Client: What chemical problem does this site pose?

Consultant: The target, the ferredoxin subunit of a Planctomycetota non-heme iron oxygenase, mixes exposed nonpolar side chains with charges and backbone groups. A binder must cover the former while replacing the hydrogen bonds the latter make with water.

Client: The target sequence is: MSIRVRLASAHEIPVGTGREFVAGDRIVALFHTADGWHALDGICSHAGGPLAQGRVEDGVVTCPWHGWQYRLETGHHCLNSRIQQSCFTVEVVGDDLFVTID

The starting antibody Fv, numbered sequentially along each chain, is: VH: EVKLEESGGGLVQPGGSMKLSCVASRFTSGFYEMNWVRQSPEKGLEWVAQIRLEIEGYATHYAESVKGRFTISRDDSKSSVYLQMNNLRAEDTGIYYCTGKAYLNWGQGTLVTVSA VL: DIVMTQAAPSVPVTPGESVSISCRSSKSLVMPLGINMLYWFLQRPGQSPQLLIYRASNKFSGVPDRFSGSGSGTAFTLRISRVEAEDVGVYYCMQSAEDRHTFGAGTKLELK

In silico complex, binder last:
């Protein structure tokens, strides 16, 4: 069963940045990139670091604590694809951003 | 949503052994550190053991009170975490919870009673 | 190991009162970016623990606004304004700043 949660107004989140949200029973990292929006589980799988505060470059987010890197499109760890952050679907309706939590 | 379900608890005599299991749903194979936490009326919540991810060599950590007697393990292909408990003592009695993902998710717990 | 101390084992309360629950750690819990790895959990009677506050001050899903966390370094406070009957239970602080995680002994919130 999935739920759809409004996160924010799209204009509040500049391109190249990320923001953390609590949505349902998840902590979600939402990223605004030049090619759109991506949502990952916000808790880095290494040590629980704040993935939403990570540097975003070339479709990759780097966790600020220990530098683990994940592809925004798929959630896969860049060095070991068997490690994957959950991805969530992002919808933009007008200026409203929604995420679906399965 | 992530769901955790513990099993394997029950009554055991001092010096005996028991293996607990925890099955996770919605975990992917690149998933998170996993922990066992136990609870007794006398001590409240007490962290017991942690197992790290495959990329970290499945490194393990233990509370001093269980080190050498308990072994945590995982089987990512089955989305499962285990706690092998040997040489059980009365003070090991309690409800054992499986937790992970920065403690956002807790199972229902499984009761372990160590009594003669 | 980092010792987590909750000085009060229980706090009797009348509904409508505000209360504060203290937690201290034997070492600083500050991680990079000024993040304190201090968590608050509530365990209601007969239930599993549930997360209330993560990283010292952030409320998790479904946590009423009357709950707030504060503090930094080695001293932390959980505040409950206008306590309700459903807030009865045991409150635990926990640190995950080191590999060996540790809990406080818990503070039981009881109705008078």
């Amino acid at each position: 069963m999935s739920i759809r949660v409004r996160l924010a107004s799209a204009h509040e989140i500049p391109v190249g940045t990320g923001r953390e949200f609590v949505a349902g029973d998840r902590i979600v990292a939402l990223f605004h990139t030049a090619d759109g929006w991506h949502a990952l589980d916000g808790i880095c799988s290494h040590a629980g670091g704040p993935l939403a505060q990570g540097r975003v470059e070339d479709g990759v987010v780097t966790c600020p604590w220990h530098g683990w890197q994940y592809r925004l499109e798929t959630g896969h760890h860049c060095l070991n694809s068997r490690i994957q952050q959950s991805c969530f679907t992002v919808e933009v309706v007008g200026d409203d951003l929604f995420v679906t939590i399965d | 949503e992530v769901k955790l379900e513990e099993s394997g608890g029950g009554l055991v005599q001092p010096g005996g052994s028991m293996k607990l299991s925890c099955v996770a749903s919605r975990f992917t194979s690149g998933f998170y550190e996993m922990n066992w936490v136990r609870q007794s009326p006398e001590k409240g919540l007490e962290w017991v053991a942690q197992i790290r991810l495959e990329i970290e060599g499945y490194a393990t950590h233990y509370a001093e009170s269980v080190k050498g007697r308990f072994t945590i393990s995982r089987d990512d292909s089955k989305s499962s975490v285990y706690l092998q408990m040997n040489n059980l003592r009365a003070e090991d009695t309690g409800i054992y919870y499986c937790t992970g993902k920065a403690y956002l998710n807790w199972g229902q717990g499984t009761l372990v009673t160590v009594s003669a | 190991d980092i010792v987590m101390t909750q000085a009060a084992p229980s706090v009797p309360v009348t509904p409508g009162e505000s209360v504060s629950i203290s937690c201290r750690s034997s070492k600083s819990l500050v991680m990079p970016l000024g993040i304190n790895m201090l968590y608050w959990f509530l365990q209601r009677p007969g239930q599993s623990p549930q997360l209330l506050i993560y990283r010292a001050s952030n409320k998790f899903s479904g946590v009423p606004d009357r709950f707030s966390g504060s503090g930094s370094g080695t001293a932390f406070t959980l505040r409950i304004s206008r306590v309700e009957a459903e807030d009865v239970g045991v409150y635990y602080c926990m640190q995950s700043a080191e590999d060996r995680h540790t809990f406080g002994a818990g503070t039981k919130l009881e109705l008078k």

Consultant: All structures and binding effects here are computational predictions, not measurements. Each variant is compared with the template, the best design so far.

Client: What about heavy-chain T28K + light-chain F60Q?

Consultant: T28 has no steady contact, while F60 rests on target V22, D25 and I27. Predicted binding is greatly reduced, with no reliable pose. Losing the ring may matter, but the two substitutions cannot be separated.

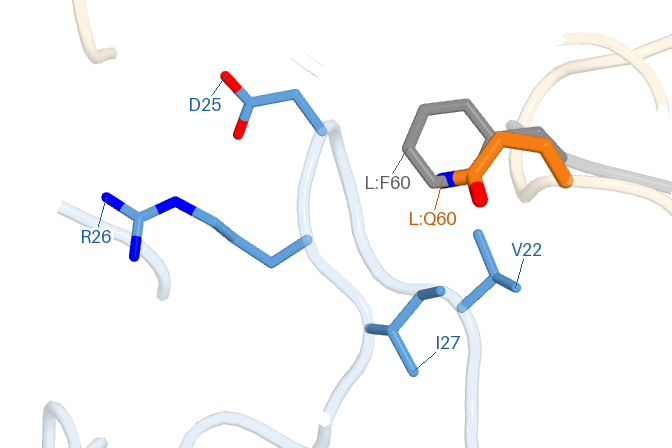
Light-chain F60Q, overlaid on the earlier pose, near target V22, D25 and I27, with the old side chain gray, the new orange and target residues blue. The close-ups each come from a single predicted structure, whose polar contacts are dashed; some don't hold up in repeat predictions, and the text doesn't count them.

Client: And light-chain F60L alone?

Consultant: Leucine replaces that same ring over target V22, D25 and I27. The variant scores far below the template, and its pose is uncertain. In this template, nonpolar character alone seems insufficient.

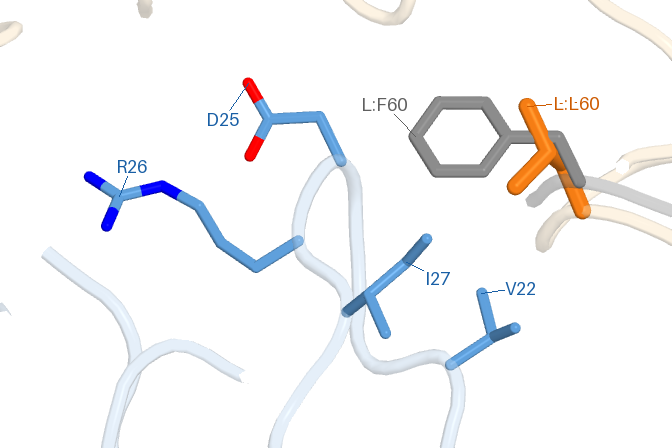
Light-chain F60L near target V22, D25 and I27.

Client: What does light-chain S61F do?

Consultant: S61 hydrogen-bonds to the target's G24 backbone. The substitution is predicted to weaken binding sharply. No dependable pose emerges, but phenylalanine has no hydroxyl to make that bond.

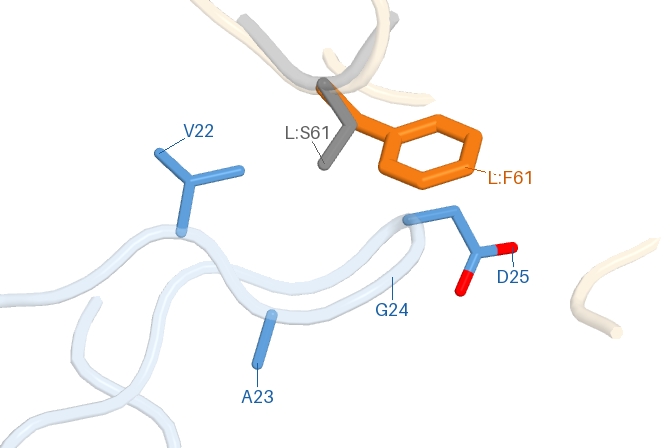
Light-chain S61F near target G24 and D25.

Client: How about heavy-chain L104I + light-chain L33I?

Consultant: L104 touches target I27, and L33 lies against Q53 and P64. Predicted binding is improved, making this the template. I104 adds target D25, while I33 keeps both contacts. Branching nearer the backbone may fit better, though neither substitution can be credited alone.

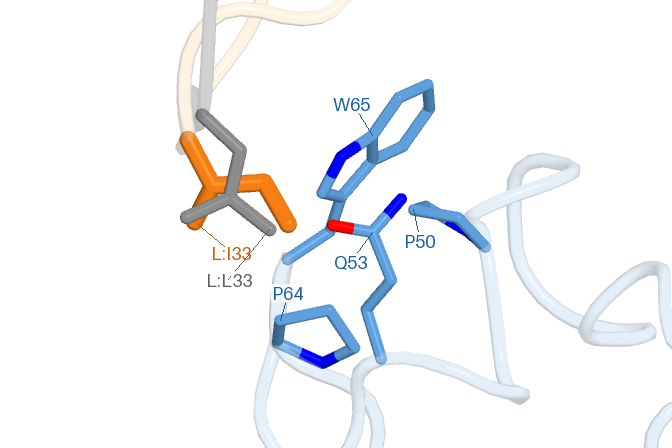
Light-chain L33I near target P50, Q53 and P64.

Client: Heavy-chain R26M + I104Y?

Consultant: The binder's R26 grazes target M1, and I104 sits against D25 and I27. Predicted binding is much reduced, and the pose is unresolved. Tyrosine may be too bulky, or the lost charge may matter on this acidic target.

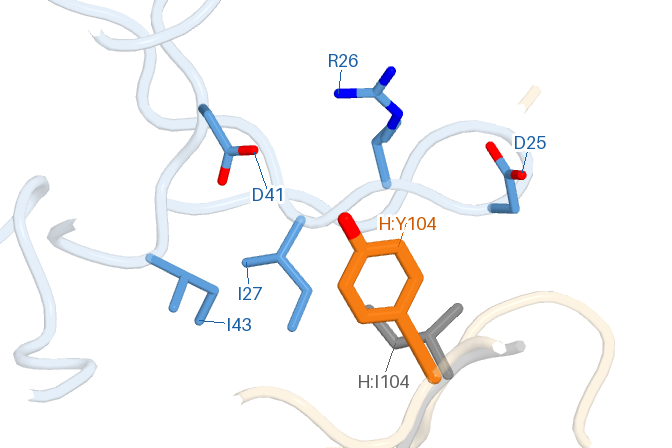
Heavy-chain I104Y near target D25 and I27.

Client: What happens with light-chain P32N?

Consultant: P32 lies against target W65 and shares a backbone hydrogen bond with it. This is predicted to weaken binding greatly, leaving no trustworthy pose. Proline probably both stiffens the loop and offers tryptophan a nonpolar face.

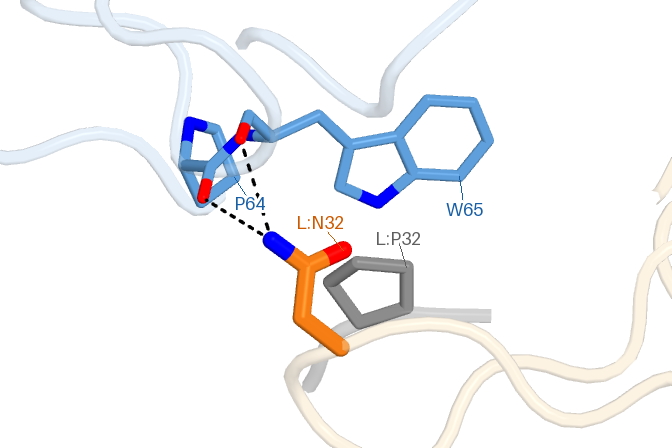
Light-chain P32N near target P64 and W65.

Client: And light-chain I33S?

Consultant: I33 covers target Q53 and P64. The prediction falls far below the template, without a settled pose. Serine is probably too small and polar for a surface that accepts leucine or isoleucine.

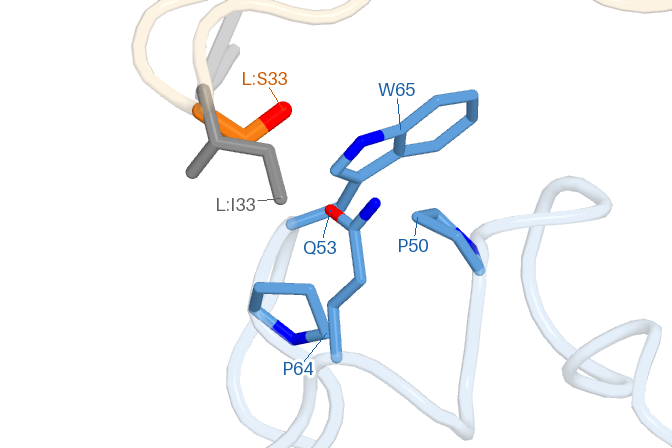
Light-chain I33S near target Q53 and P64.

Client: What about light-chain S61Y?

Consultant: This replaces the serine bonded to the target's G24 backbone. Predicted binding is sharply reduced, and placement is unreliable. Tyrosine has a hydroxyl, but likely holds it too far out.

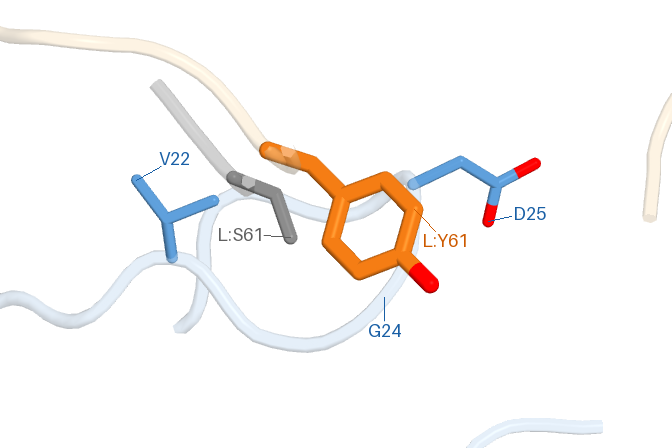
Light-chain S61Y near target G24 and D25.

Client: Heavy-chain Y32N?

Consultant: Y32, initially bonded to target D41, only brushes S86 in this template. The variant scores far above it in the predictions and becomes the template. N32 nestles against target S45 and hydrogen-bonds to it, while heavy-chain K101 gains contact with A47 and G48. The shorter amide plausibly lets this polar region sit closer, despite heavy-chain R26 approaching the target's like-charged R26.

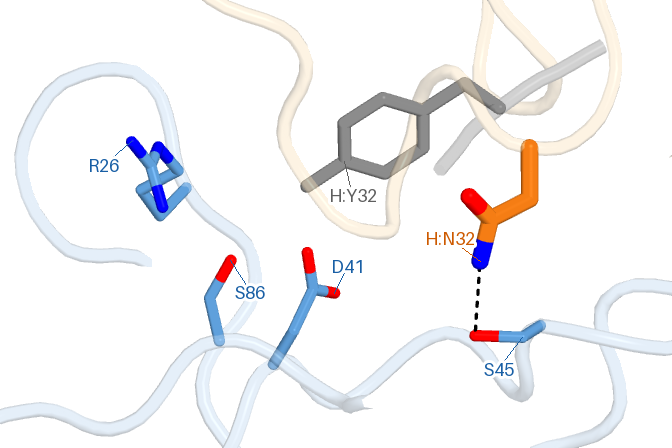
Heavy-chain Y32N near target D41, S45 and S86.

Client: How does light-chain M31E fare?

Consultant: M31 leans on target W65. Predicted binding is greatly reduced. E31 makes no lasting contact, and neighboring P32 loses its backbone bond to W65. A carboxylate probably prefers water to the tryptophan ring, unsettling the loop.

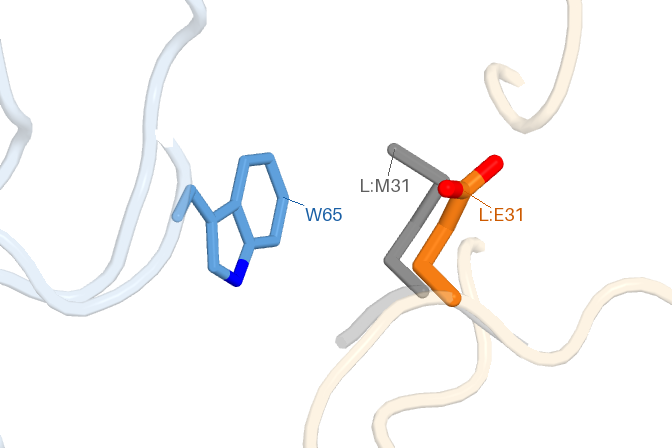
Light-chain M31E near target W65.

Client: And light-chain Y54W + R55G?

Consultant: Y54 hydrogen-bonds to target E20 and covers V22 and I27. R55 forms a salt bridge with E20, bonds to the G48 backbone and touches P50. Together the substitutions are predicted to weaken binding severely, with no credible pose. Removing both partners of E20 is a plausible cause, though their shares are unknown.

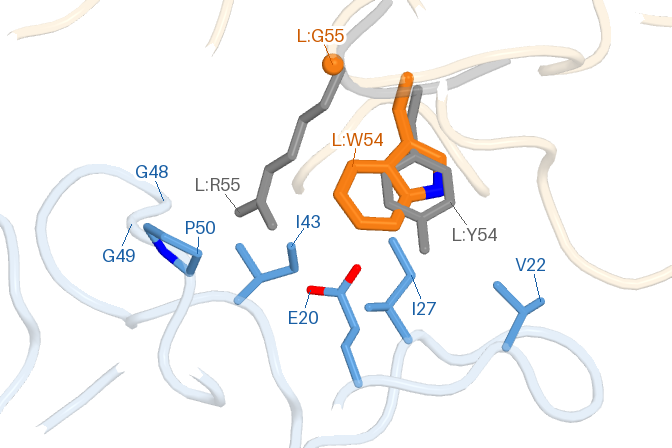
Light-chain Y54W + R55G, overlaid on the earlier pose, near target E20, V22, I27, G48 and P50.

Client: Light-chain S61G?

Consultant: This removes the side chain bonded to the target's G24 backbone. The modelled variant scores far below the template. G61 merely skims target V22 and G24, and heavy-chain N105 loses a hydrogen bond to D25. Since both large and small replacements fare poorly, serine's short-range hydroxyl seems to be what counts.

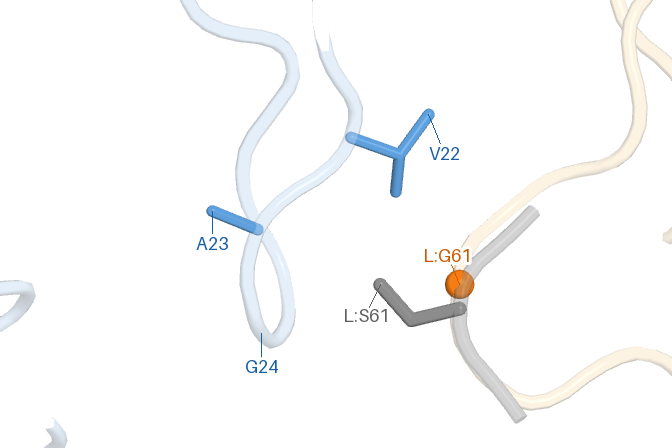
Light-chain S61G near target V22 and G24.

Client: What about heavy-chain E56T?

Consultant: E56 makes only glancing contact with target H46 and W68. Predicted binding is reduced. T56 has no steady partner, and heavy-chain K101 trades target A47 and G48 for a salt bridge with D41. These contacts do not clearly explain the loss.

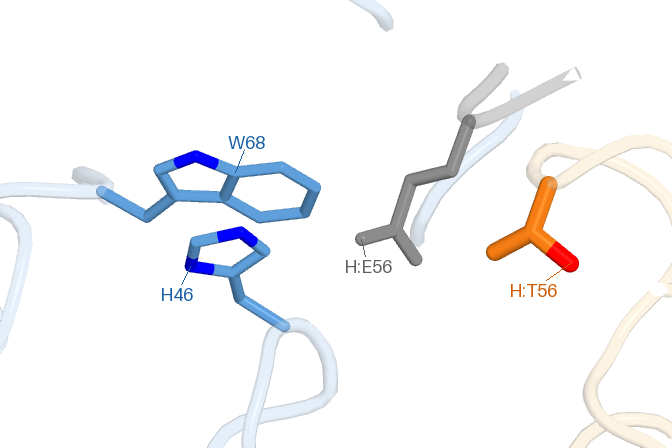
Heavy-chain E56T near target H46 and W68.

Client: Heavy-chain S29L + E54Y?

Consultant: S29 hydrogen-bonds to target D41 and S86 and touches Q85, while E54 forms a salt bridge with R82. The pair is predicted to weaken binding greatly. L29 has no stable contact, and Y54 rests against R82 without the charge pairing. Losing serine's polar network may be costly, but neither substitution is isolated.

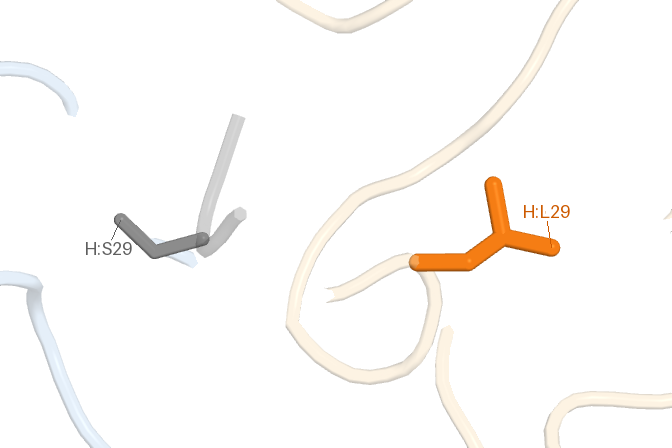
Heavy-chain S29L, with the old binder overlaid on the new pose and no target residue close enough to draw.

Client: And heavy-chain Y58V?

Consultant: Y58 has no consistent target contact. Predicted binding is improved, and this becomes the template. V58 scarcely reaches target R82, but heavy-chain S29 gains packing with S86, N32 a bond to the Q84 backbone, and R52 packing with H46. Heavy-chain E54 loses its R82 salt bridge, and I55 its packing with N80 and I83. The benefit is probably indirect, through resettled loops.

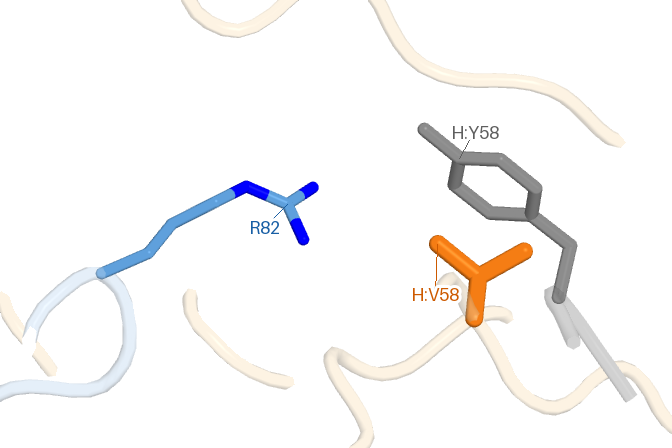
Heavy-chain Y58V near target R82.

Client: What does light-chain F60L do in this template?

Consultant: F60 still covers target V22, D25 and I27. This time predicted binding is essentially unchanged, and the template stays. L60 only grazes V22, while light-chain S61 gains packing with G24 and heavy-chain E54 a backbone bond to N80. The intervening substitutions may make the interface less dependent on the ring.

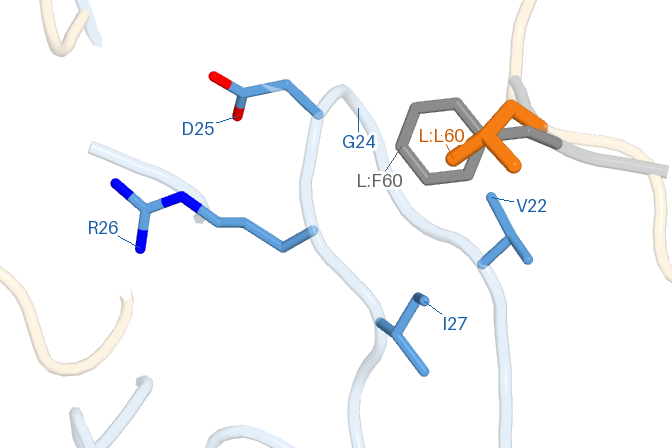
Light-chain F60L near target V22, D25 and I27.

Client: Heavy-chain I55L?

Consultant: I55 sits against target W68, H77 and L79, with a backbone bond to N80. The prediction is about level with the template, which is retained. L55 keeps all these contacts, suggesting that this patch accepts either branching pattern.

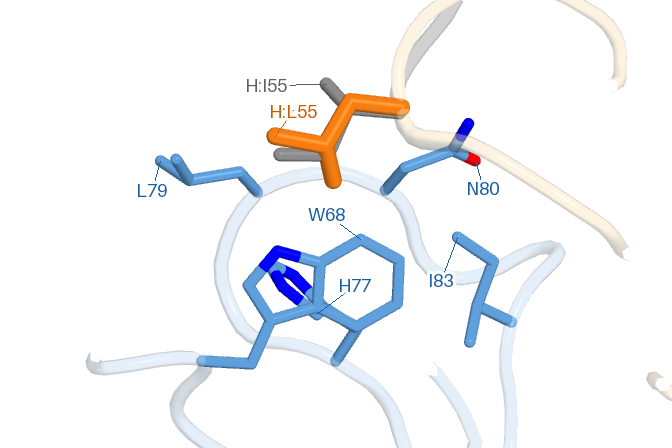
Heavy-chain I55L near target W68, H77, L79 and N80.

Client: Which design is best overall?

Consultant: The one carrying heavy-chain Y32N + Y58V + L104I and light-chain L33I. It scores far above the start in the predictions, with a confidently modelled interface.

Its sequence is: VH: EVKLEESGGGLVQPGGSMKLSCVASRFTSGFNEMNWVRQSPEKGLEWVAQIRLEIEGVATHYAESVKGRFTISRDDSKSSVYLQMNNLRAEDTGIYYCTGKAYINWGQGTLVTVSA VL: DIVMTQAAPSVPVTPGESVSISCRSSKSLVMPIGINMLYWFLQRPGQSPQLLIYRASNKFSGVPDRFSGSGSGTAFTLRISRVEAEDVGVYYCMQSAEDRHTFGAGTKLELK

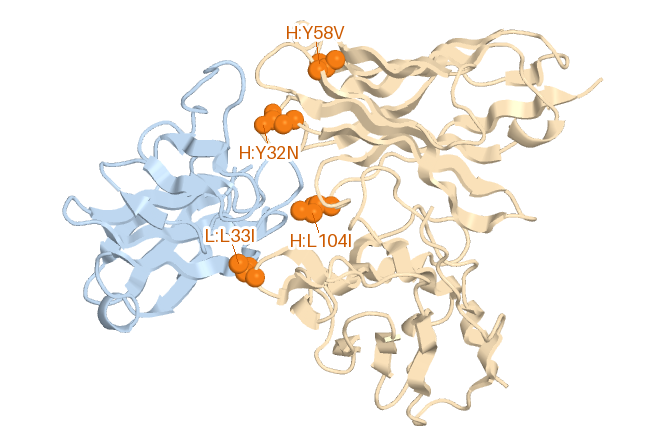
The final complex, with the target pale blue, the binder pale orange and side chains differing from the start as orange spheres.

Client: So what does this target want from a binder?

Consultant: The predictions favor nonpolar light-chain M31, P32 and I33 over target W65 and P64, where I35 and M37 also pack. Light-chain Y54 and R55 pair with target E20, and S61 supplies a short hydroxyl for the G24 backbone. Light-chain F60 is the safer cover for V22 and I27, since tolerance of leucine depends on the template.

They also favor small polar side chains at heavy-chain 29 and 32, facing target D41, S86 and S45, with K101 bridging to D41 in the final model. Medium aliphatic residues suit heavy-chain 55, against target W68, and 104, against I27. At the interface's edge, heavy-chain E56 and V58 are preferred.

The predictions argue against polar or charged replacements at light-chain 31 to 33, rings or glycine at light-chain 61, and removing both partners of target E20.